The binder, an antibody Fv, covered a patch of strands and adjoining loops on a Beta/gamma crystallin 'Greek key' domain-containing protein from Actinomadura. That surface mixed aromatic rings, prolines and leucines with charged arginines and glutamates.

Target sequence: MKVLTGALALGCAAGVALGTATAASASVGDFTYRSGQKDFRLHNEADGPCHSLAEMGSRFKNLTGTTVELFSDKDCHGRHAYMEPHAGAAGAPEWAWSFRFLP

Starting binder: VH: EVQLVQSGAEVKKPGESLKISCKGSGYKFTLSDIGWVRQMPGKGLEWMGVIAPRTSKIRYSPSFQGQVTISADKSISTAYLQWSSLKASDTAMYYCARAKFGFRRGQSDFTMDVWGKGTTVTVSS VL: QSVLTQPPSASGTPGQRVTISCSGSSSNIGAEGVYWYQQLPGTAPKLFIYRNNQRPSGVPDRFSGSKSGTSASLAISGLRSEDEADYYCAAWDDSTDAAVFGTGTKVTVL

Structure prediction before any mutation:
């Protein structure tokens, strides 16, 4: 399943189609985690942008076709760990404060 | 079977440039980092820095910032340590090591679990 | 610039217990996991202890590590001639965002 982020969220017809070229490198599938008391699911997110968590993240699961880089600090700073494509929970750090999908 | 193979010994004069290499095999090179460690003759180990080959992100020890260049070419599973102008005080053994950070409850950590055999660099007039 | 302090040497006879101290600070040993490396003469270092007290596969159980506050210790029980080597502690230092090694301890088997 392939979903283009950003452009598709707006439901734009022709004009936003150019935005899909910038999101051509998007992860396919689900990345799930817990932050604070809430569970989150990111579906088909764009590669590159940093996701900073308001509360410490845990229980990371990578079901996307993209490597995820997770960080000890917000804003993708600090030390990192990698989760391979389709790894599920394999390689997940016990906690993280930010992450991004690597192109 | 996991190996880091370092380039051969170097004998140089002050002022010359040098680039030594560290090639990883037997594991997925881009899922681990490569650290560099200096050991001057008769002295202890000194951590120089680390590179993430996947992203080319580098951290230098404060003592080595601006003194050396760490780089990697992930397409050939190789990391590099480079000097633009060698000094006699650069005479040492240089090790590369496979490195990882860990995020566990109560602690984070930094591990160098597999080491190359080292590259001897001799800088003398 | 940061360094972990170790005694320069330690010795024992075969069968004895030898301990090696490693003194750091709140920004390294006080906050991070401690590692120990063995370096046999003329060879590359080898990881012997990780995360304070864990042994990689292949390291004898007579090697043990511990940590308290800003200090760590490596103990070698049942000392053998093949344990004669240099031993280094190490940790990440949060204040410098870099790893730091100890000054090293030469263990001699008498």
């Amino acid at each position: 399943m392939k979903v283009l982020t950003g452009a598709l969220a707006l439901g734009c017809a022709a004009g936003v189609a150019l935005g899909t070229a910038t999101a051509a490198s998007a992860s396919v599938g689900d990345f799930t985690y817990r932050s604070g008391q809430k569970d989150f699911r990111l579906h088909n997110e764009a590669d590159g942008p940093c996701h900073s968590l308001a509360e410490m993240g845990s229980r990371f699961k990578n079901l996307t076709g993209t490597t995820v880089e997770l960080f000890s600090d917000k804003d993708c700073h600090g030390r990192h760990a990698y989760m391979e494509p389709h790894a599920g929970a394999a390689g997940a750090p016990e906690w993280a404060w930010s992450f991004r999908f690597l192109p | 079977e996991v190996q880091l193979v370092q380039s051969g010994a170097e004998v140089k004069k002050p002022g010359e440039s040098l680039k030594i290499s560290c090639k990883g095999s037997g594991y997925k090179f881009t899922l681990s980092d490569i650290g560099w460690v200096r050991q001057m003759p008769g002295k202890g180990l000194e951590w120089m820095g680390v590179i993430a080959p996947r992203t080319s992100k580098i951290r230098y020890s404060p003592s080595f910032q601006g003194q050396v260049t760490i780089s990697a070419d992930k397409s050939i599973s190789t990391a590099y340590l480079q000097w633009s102008s060698l000094k006699a005080s650069d005479t040492a053994m240089y090790y590369c090591a496979r490195a990882k950070f860990g995020f566990r409850r109560g602690q984070s950590d930094f591990t160098m679990d597999v080491w190359g055999k080292g590259t001897t660099v001799t800088v003398s007039s | 610039q940061s360094v972990l302090t170790q005694p320069p040497s330690a010795s024992g006879t075969p069968g004895q217990r030898v301990t090696i101290s490693c003194s750091g600070s709140s920004s390294n040993i006080g906050a991070e996991g401690v590692y120990w490396y063995q370096q046999l003469p003329g060879t590359a270092p080898k990881l012997f202890i990780y995360r304070n007290n864990q042994r990689p596969s292949g390291v004898p159980d007579r090697f043990s590590g511990s940590k308290s506050g800003t200090s760590a210790s490596l103990a070698i029980s049942g000392l053998r001639s093949e344990d004669e080597a240099d031993y280094y502690c190490a940790a990440w230092d949060d204040s410098t965002d870099a790893a730091v090694f100890g000054t090293g301890t030469k263990v001699t088997v008498l």

Every structure and every effect on binding described here was computed, so each is at best a plausible estimate, and none was measured. Binder residues carry H: for the heavy chain or L: for the light chain, and target residues have no prefix. Numbering runs sequentially along each chain rather than following an antibody scheme.

In the starting model, CDR-H3 placed H:F101 against R79 and H80, and H:F103 among F71, S72, R79, H80, A81, P93 and W95. From CDR-H1, H:L31 rested on Y82 and E84, and H:D33 hydrogen-bonded to H80. CDR-H2 reached T67, G78, R79 and L102, while L:E32, L:W92 and L:D94 gathered around R79. Each mutant was made from, and compared with, the best design up to that point, called the parent sequence.

After H:I58->T, the predicted affinity for the target was about the same. This CDR-H2 position made no stable contact as either isoleucine or threonine, which probably explains why a smaller, more polar side chain mattered little. The parent sequence kept H:I58.

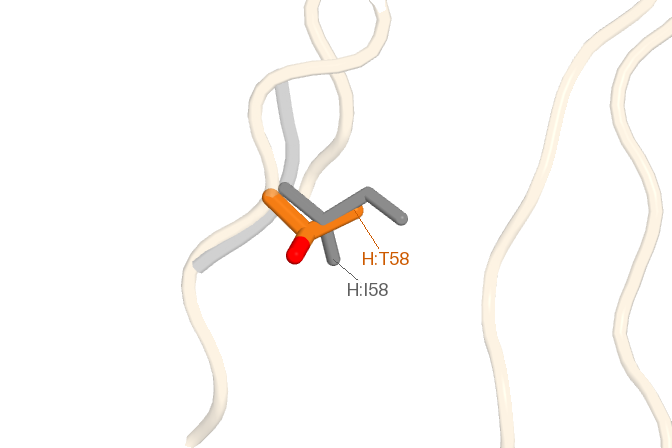
The site of H:I58->T, with the old side chain gray and the new one orange; target residues, blue in these close-ups, are too distant to appear here. Throughout, dashed lines are the polar contacts of just the one model drawn; the description keeps to bonds found in a majority of the models.

With H:T30->K in CDR-H1, the binder was predicted to bind much as before. Threonine only grazed Y82, and lysine did the same, so the added length and positive charge found no new partner. The mutation was not kept.

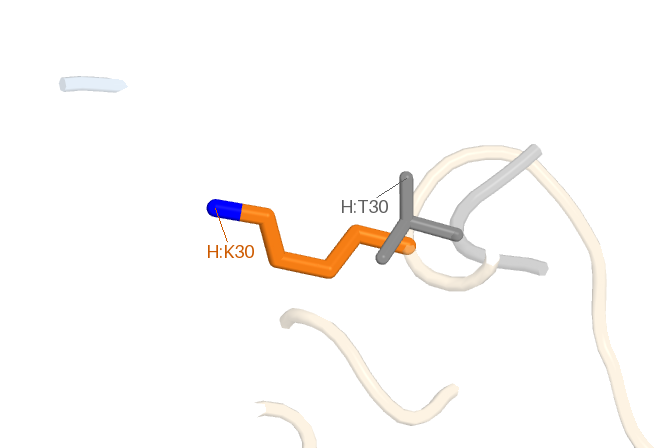
The H:T30->K mutation, with no target residue near enough to be drawn.

Placed in the parent sequence, H:Q107->G appeared favorable to predicted binding. This CDR-H3 residue only brushed W95 before and after, so the contacts did not explain the gain. Glycine allows backbone angles that other residues disfavor and may have eased the loop's fit. The mutation was carried forward.

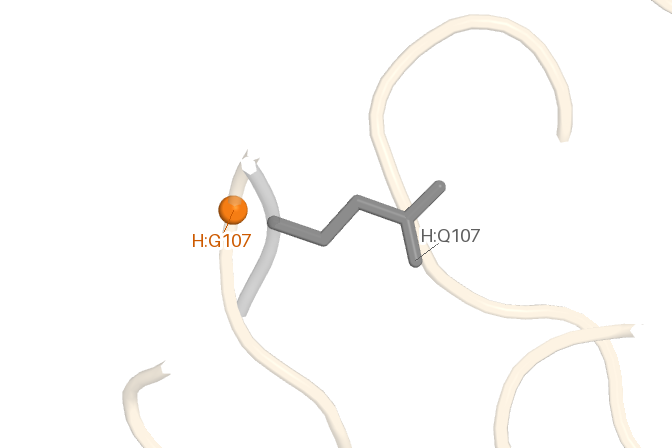
The H:Q107->G mutation, with no target residue within drawing range.

For modelled binding to the target, H:F103->L was detrimental. In the parent sequence, this CDR-H3 ring lay against F71, S72, R79, H80, P93 and W95, and its backbone hydrogen-bonded to that of E94. Leucine preserved the bond and much of the packing but lost R79 and H80. A smaller, branched hydrophobic group apparently could not span the site as the flat ring did, and H:F103 stayed.

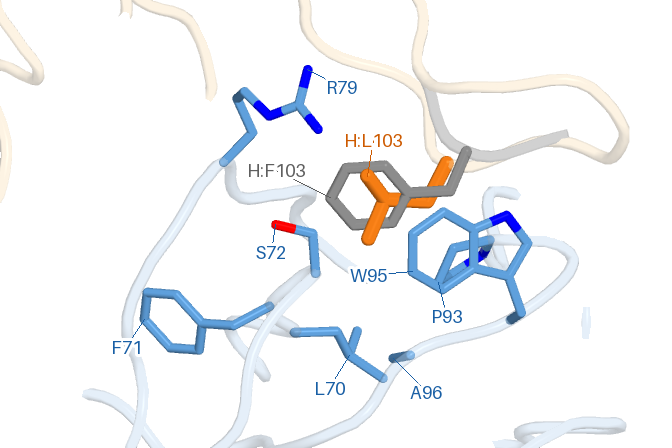
H:F103->L among target residues including F71, S72, R79, P93 and W95.

The binder with H:F103->Y was predicted to fall far short of the parent sequence. Where phenylalanine had nestled between F71, H80, W95 and their neighbors, the tyrosine mutant could not be placed reliably, so its contacts were unknown. The added hydroxyl may have lacked room or a hydrogen-bond partner. The mutation was dropped.

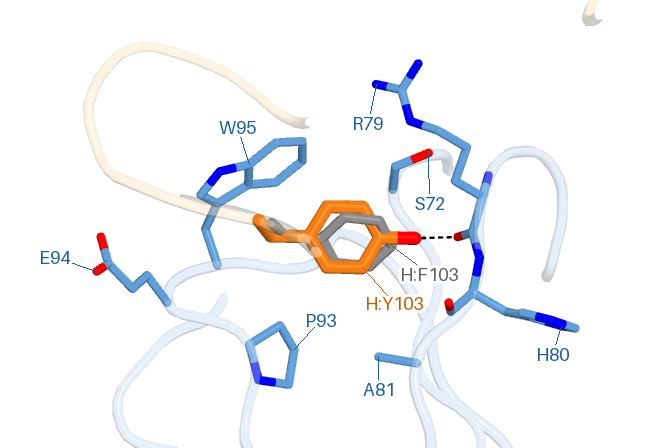
H:F103->Y shown with S72, R79, H80, A81, P93, E94 and W95.

After H:D33->N, the computed affinity was far lower. The CDR-H1 aspartate had both leaned on H80 and hydrogen-bonded to it, whereas the mutant had no dependable binding geometry. Asparagine is nearly the same size but lacks the charge and replaces an acceptor oxygen with a donor group, which suggests that H80 favored the carboxylate itself. H:D33 was retained.

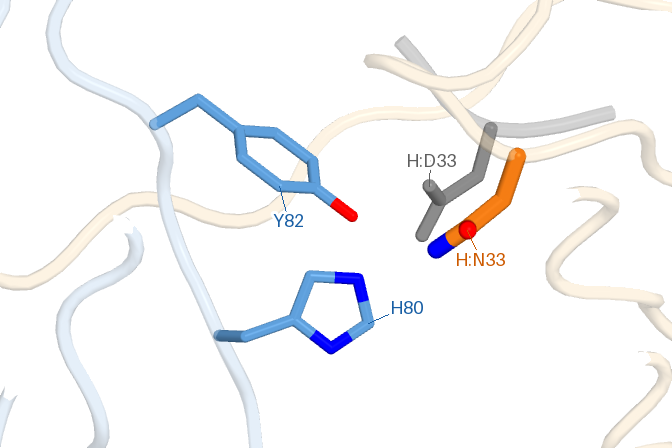
H:D33->N shown with H80 and Y82.

With H:R54->Y, the binder was expected to bind more tightly. In the parent sequence, this CDR-H2 arginine touched L102 and hydrogen-bonded to the backbone of P103. Tyrosine maintained both interactions and added packing against T67 and Y82. Its rigid ring probably offered this patch a broader surface while still allowing a polar contact. This mutant became the parent sequence.

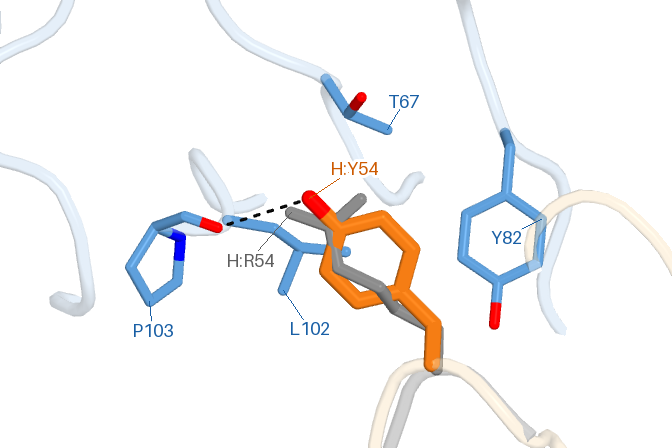
H:R54->Y beside T67, Y82, L102 and P103.

In the model, H:R59->K seemed inconsequential for binding. The CDR-H2 arginine had hydrogen-bonded to the backbone of G78 and lain against R79, while the shorter lysine held no lasting contact. Those interactions therefore appeared to contribute little on balance. The parent sequence was unchanged.

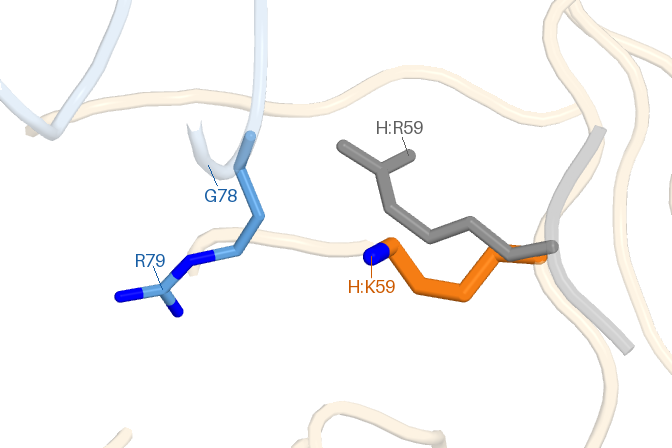
H:R59->K near G78 and R79.

As far as predicted binding went, H:T55->S was harmful. Threonine in CDR-H2 rested on L102, but serine, lacking its methyl group, merely skimmed R100. The neighboring H:Y54 gained packing with P103 while losing T67 and Y82, and a salt bridge between H:K28 and E84 also disappeared. The methyl group may have both covered L102 and helped position the tyrosine. H:T55 stayed.

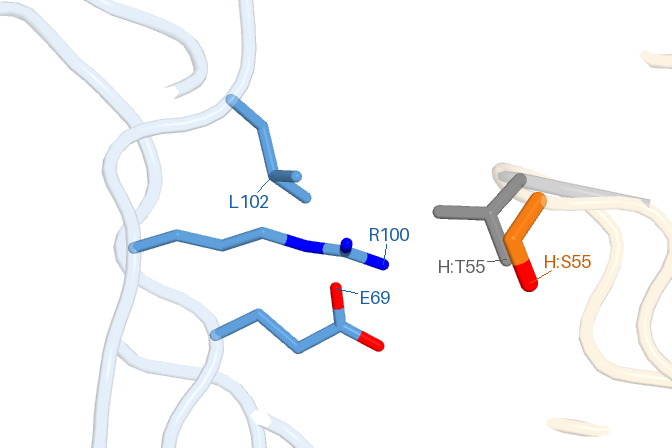
H:T55->S with E69, R100 and L102.

The binder with L:E32->D roughly matched the parent sequence in predicted binding. Both acids formed a salt bridge from CDR-L1 to R79, so the pairing apparently tolerated a side chain one carbon shorter. The mutation was not adopted.

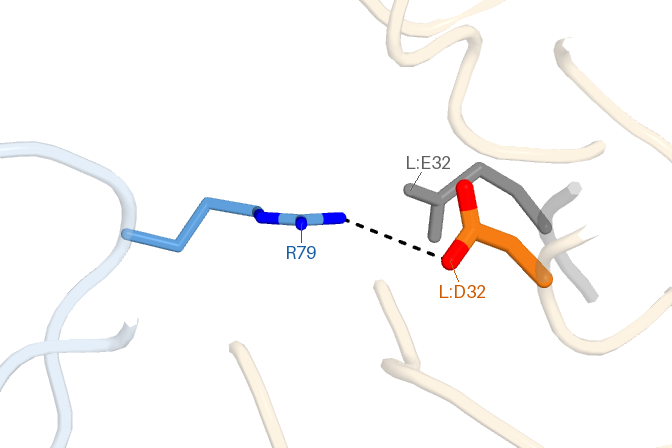
L:E32->D next to R79.

After H:F101->L, the modelled affinity was lower. The CDR-H3 phenylalanine had covered R79 and H80, whereas leucine reached only R79. Nearby, H:F103 gained contact with A96 and H:S108 settled against R79, but the backbone hydrogen bond between H:F103 and E94 was lost. The ring probably helped seat the loop as well as cover H80, and it was retained.

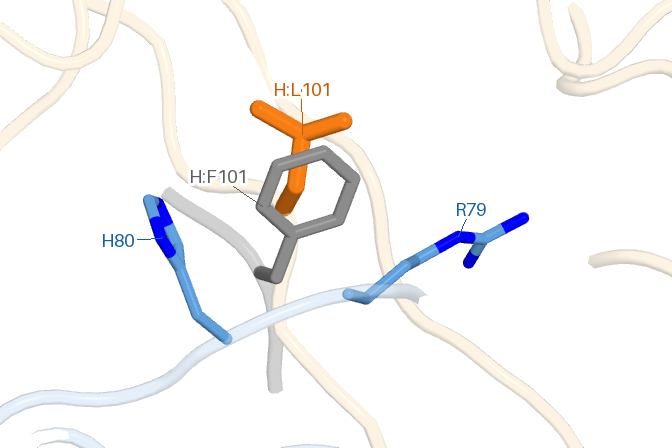
H:F101->L beside R79 and H80.

With L:E32->N, the binder was expected to bind about as before. The neutral asparagine gave up the salt bridge to R79 and formed no stable replacement. That bridge thus seemed dispensable, perhaps because L:D94 also paired with R79. The parent sequence kept L:E32.

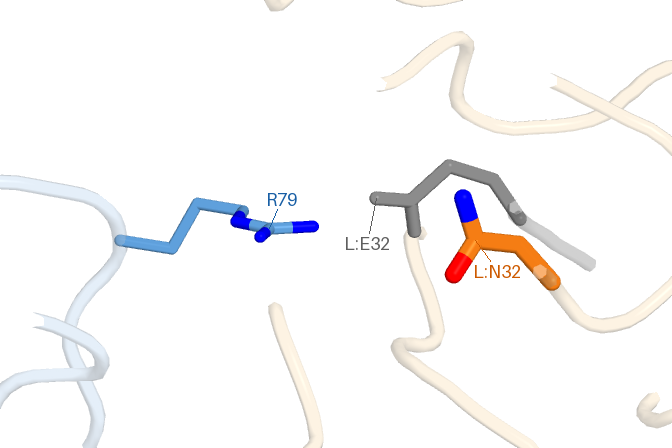
L:E32->N shown with R79.

Introduced into the parent sequence, H:R104->Y appeared to favor binding in the model. This CDR-H3 arginine had rested against E94, though by then without the salt bridge seen at the start. The tyrosine mutant traded that contact for a hydrogen bond from its backbone to W95, and the backbone of H:G107 also gained one to W95. Because the new bonds came from the main chain, the benefit may have lain in the loop's shape. The mutation was carried forward.

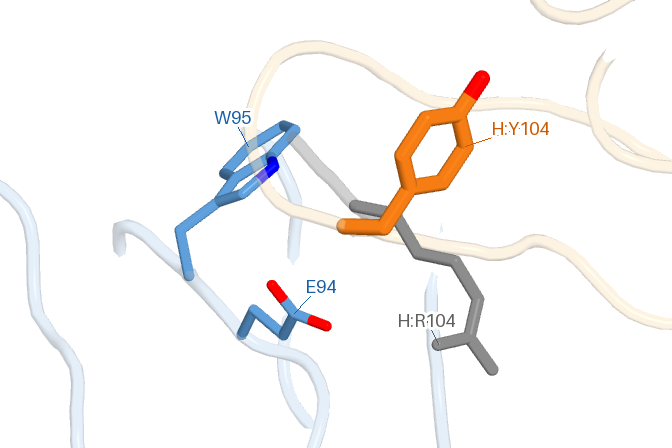
H:R104->Y near E94 and W95.

For computed binding to the target, H:A52->G was detrimental. The CDR-H2 alanine made only glancing contact with H80 and Y82, and glycine only with H80. Elsewhere, H:Y54 came away from T67 and Y82, and L:D94 lost its salt bridge to R79. Removing the methyl group may have loosened the loop and shifted the binder on the target. H:A52 was kept.

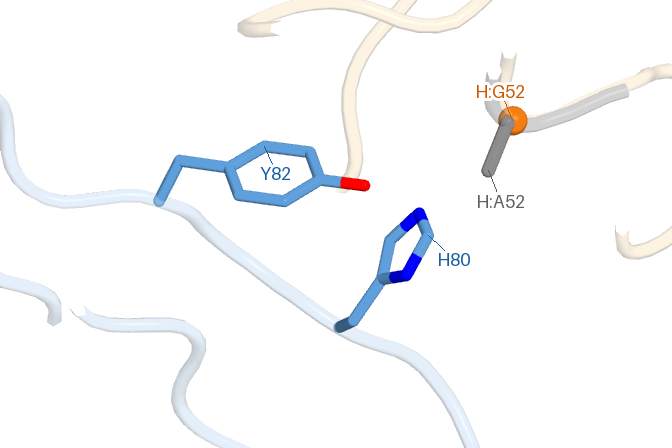
H:A52->G with H80 and Y82.

The binder with H:F103->N was predicted to underperform the parent sequence by a wide margin. Asparagine still met P93 and W95, kept the backbone bond to E94 and added a hydrogen bond to the backbone of W95, but it lost F71, S72, R79, H80 and A81. H:S108 gained packing against R79, while H:G107 lost its bond to W95. A small polar group apparently could not make up for the ring's broad contact, and the mutation was dropped.

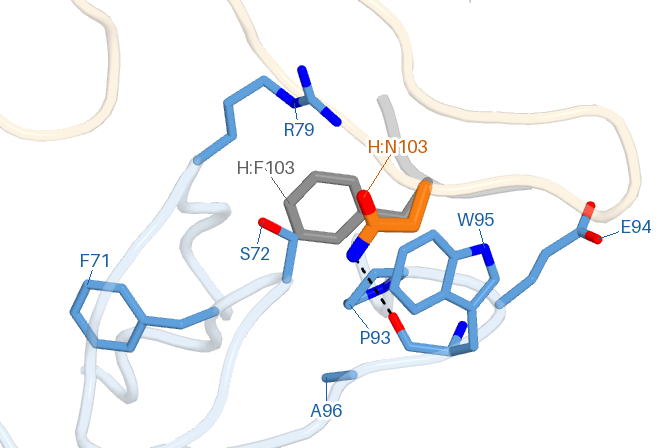
H:F103->N among F71, S72, R79, P93, E94, W95 and A96.

After H:F103->E, the predicted affinity was far lower. Glutamate sustained none of the ring's contacts, not even the backbone bond to E94, and H:G107 lost its bond to W95. Burying a charge in this largely nonpolar site was probably too costly, even with R79 nearby. The parent sequence kept H:F103.

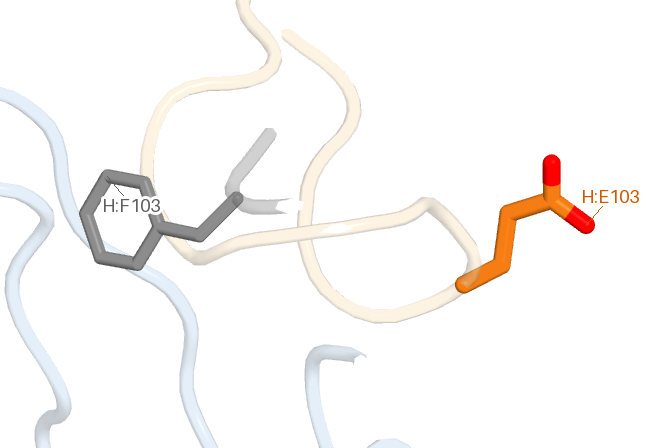
H:F103->E with the old binder laid onto the new pose and no target residue close enough to be drawn.

With H:Y104->V, the binder was expected to bind more loosely. Both residues made the backbone hydrogen bond to W95, so the contacts left the loss unexplained. Valine branches close to the backbone and may have suited the loop's conformation less well. H:Y104 stayed.

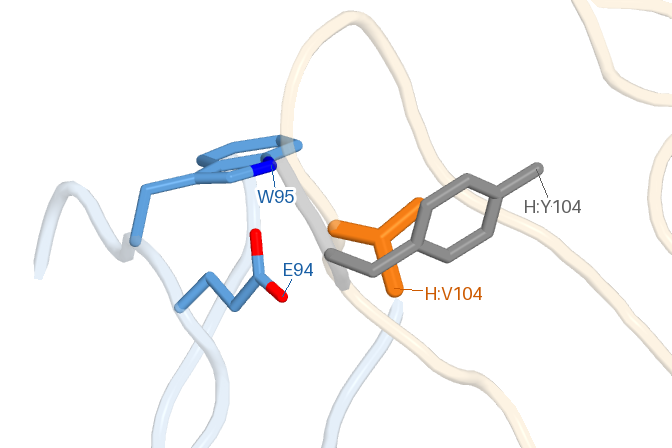
H:Y104->V near E94 and W95.

The best design overall carried H:R54->Y/H:R104->Y/H:Q107->G. It was predicted to bind far better than the starting binder, and its interface was modelled with confidence.

Final binder: VH: EVQLVQSGAEVKKPGESLKISCKGSGYKFTLSDIGWVRQMPGKGLEWMGVIAPYTSKIRYSPSFQGQVTISADKSISTAYLQWSSLKASDTAMYYCARAKFGFYRGGSDFTMDVWGKGTTVTVSS VL: QSVLTQPPSASGTPGQRVTISCSGSSSNIGAEGVYWYQQLPGTAPKLFIYRNNQRPSGVPDRFSGSKSGTSASLAISGLRSEDEADYYCAAWDDSTDAAVFGTGTKVTVL

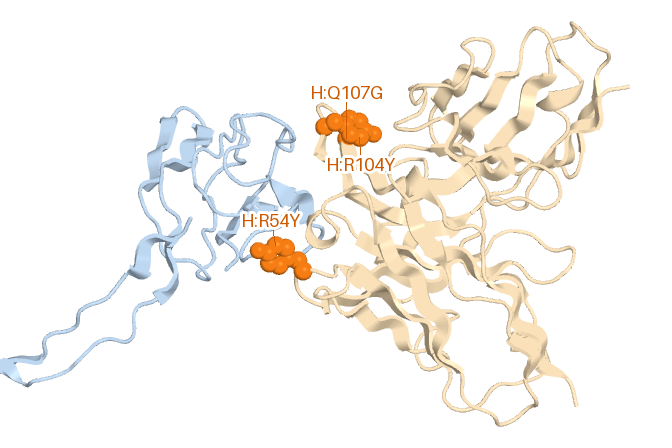
The whole final complex, with the target pale blue, the binder pale orange and the side chains that differ from the start as orange spheres.

Above all, the predictions favored phenylalanine at H:103, in the site lined by F71, S72, R79, H80, A81, P93 and W95, and aspartate at H:33 against H80. They also preferred phenylalanine at H:101 over R79 and H80, and tyrosine at H:54 across T67, Y82 and L102, apparently supported by the methyl groups of H:A52 and H:T55. Beside W95, they favored tyrosine at H:104 and glycine at H:107, both bonding through the backbone. H:30, H:58, H:59 and L:32 tolerated the substitutions tried, without gain.

The changes the predictions most disfavored were a hydroxyl on the H:F103 ring, a polar or charged replacement for that ring, and an amide in place of the H:D33 carboxylate. Leucine at H:101 or H:103, valine at H:104, and removal of the methyl group at H:52 or H:55 carried smaller but clear predicted costs.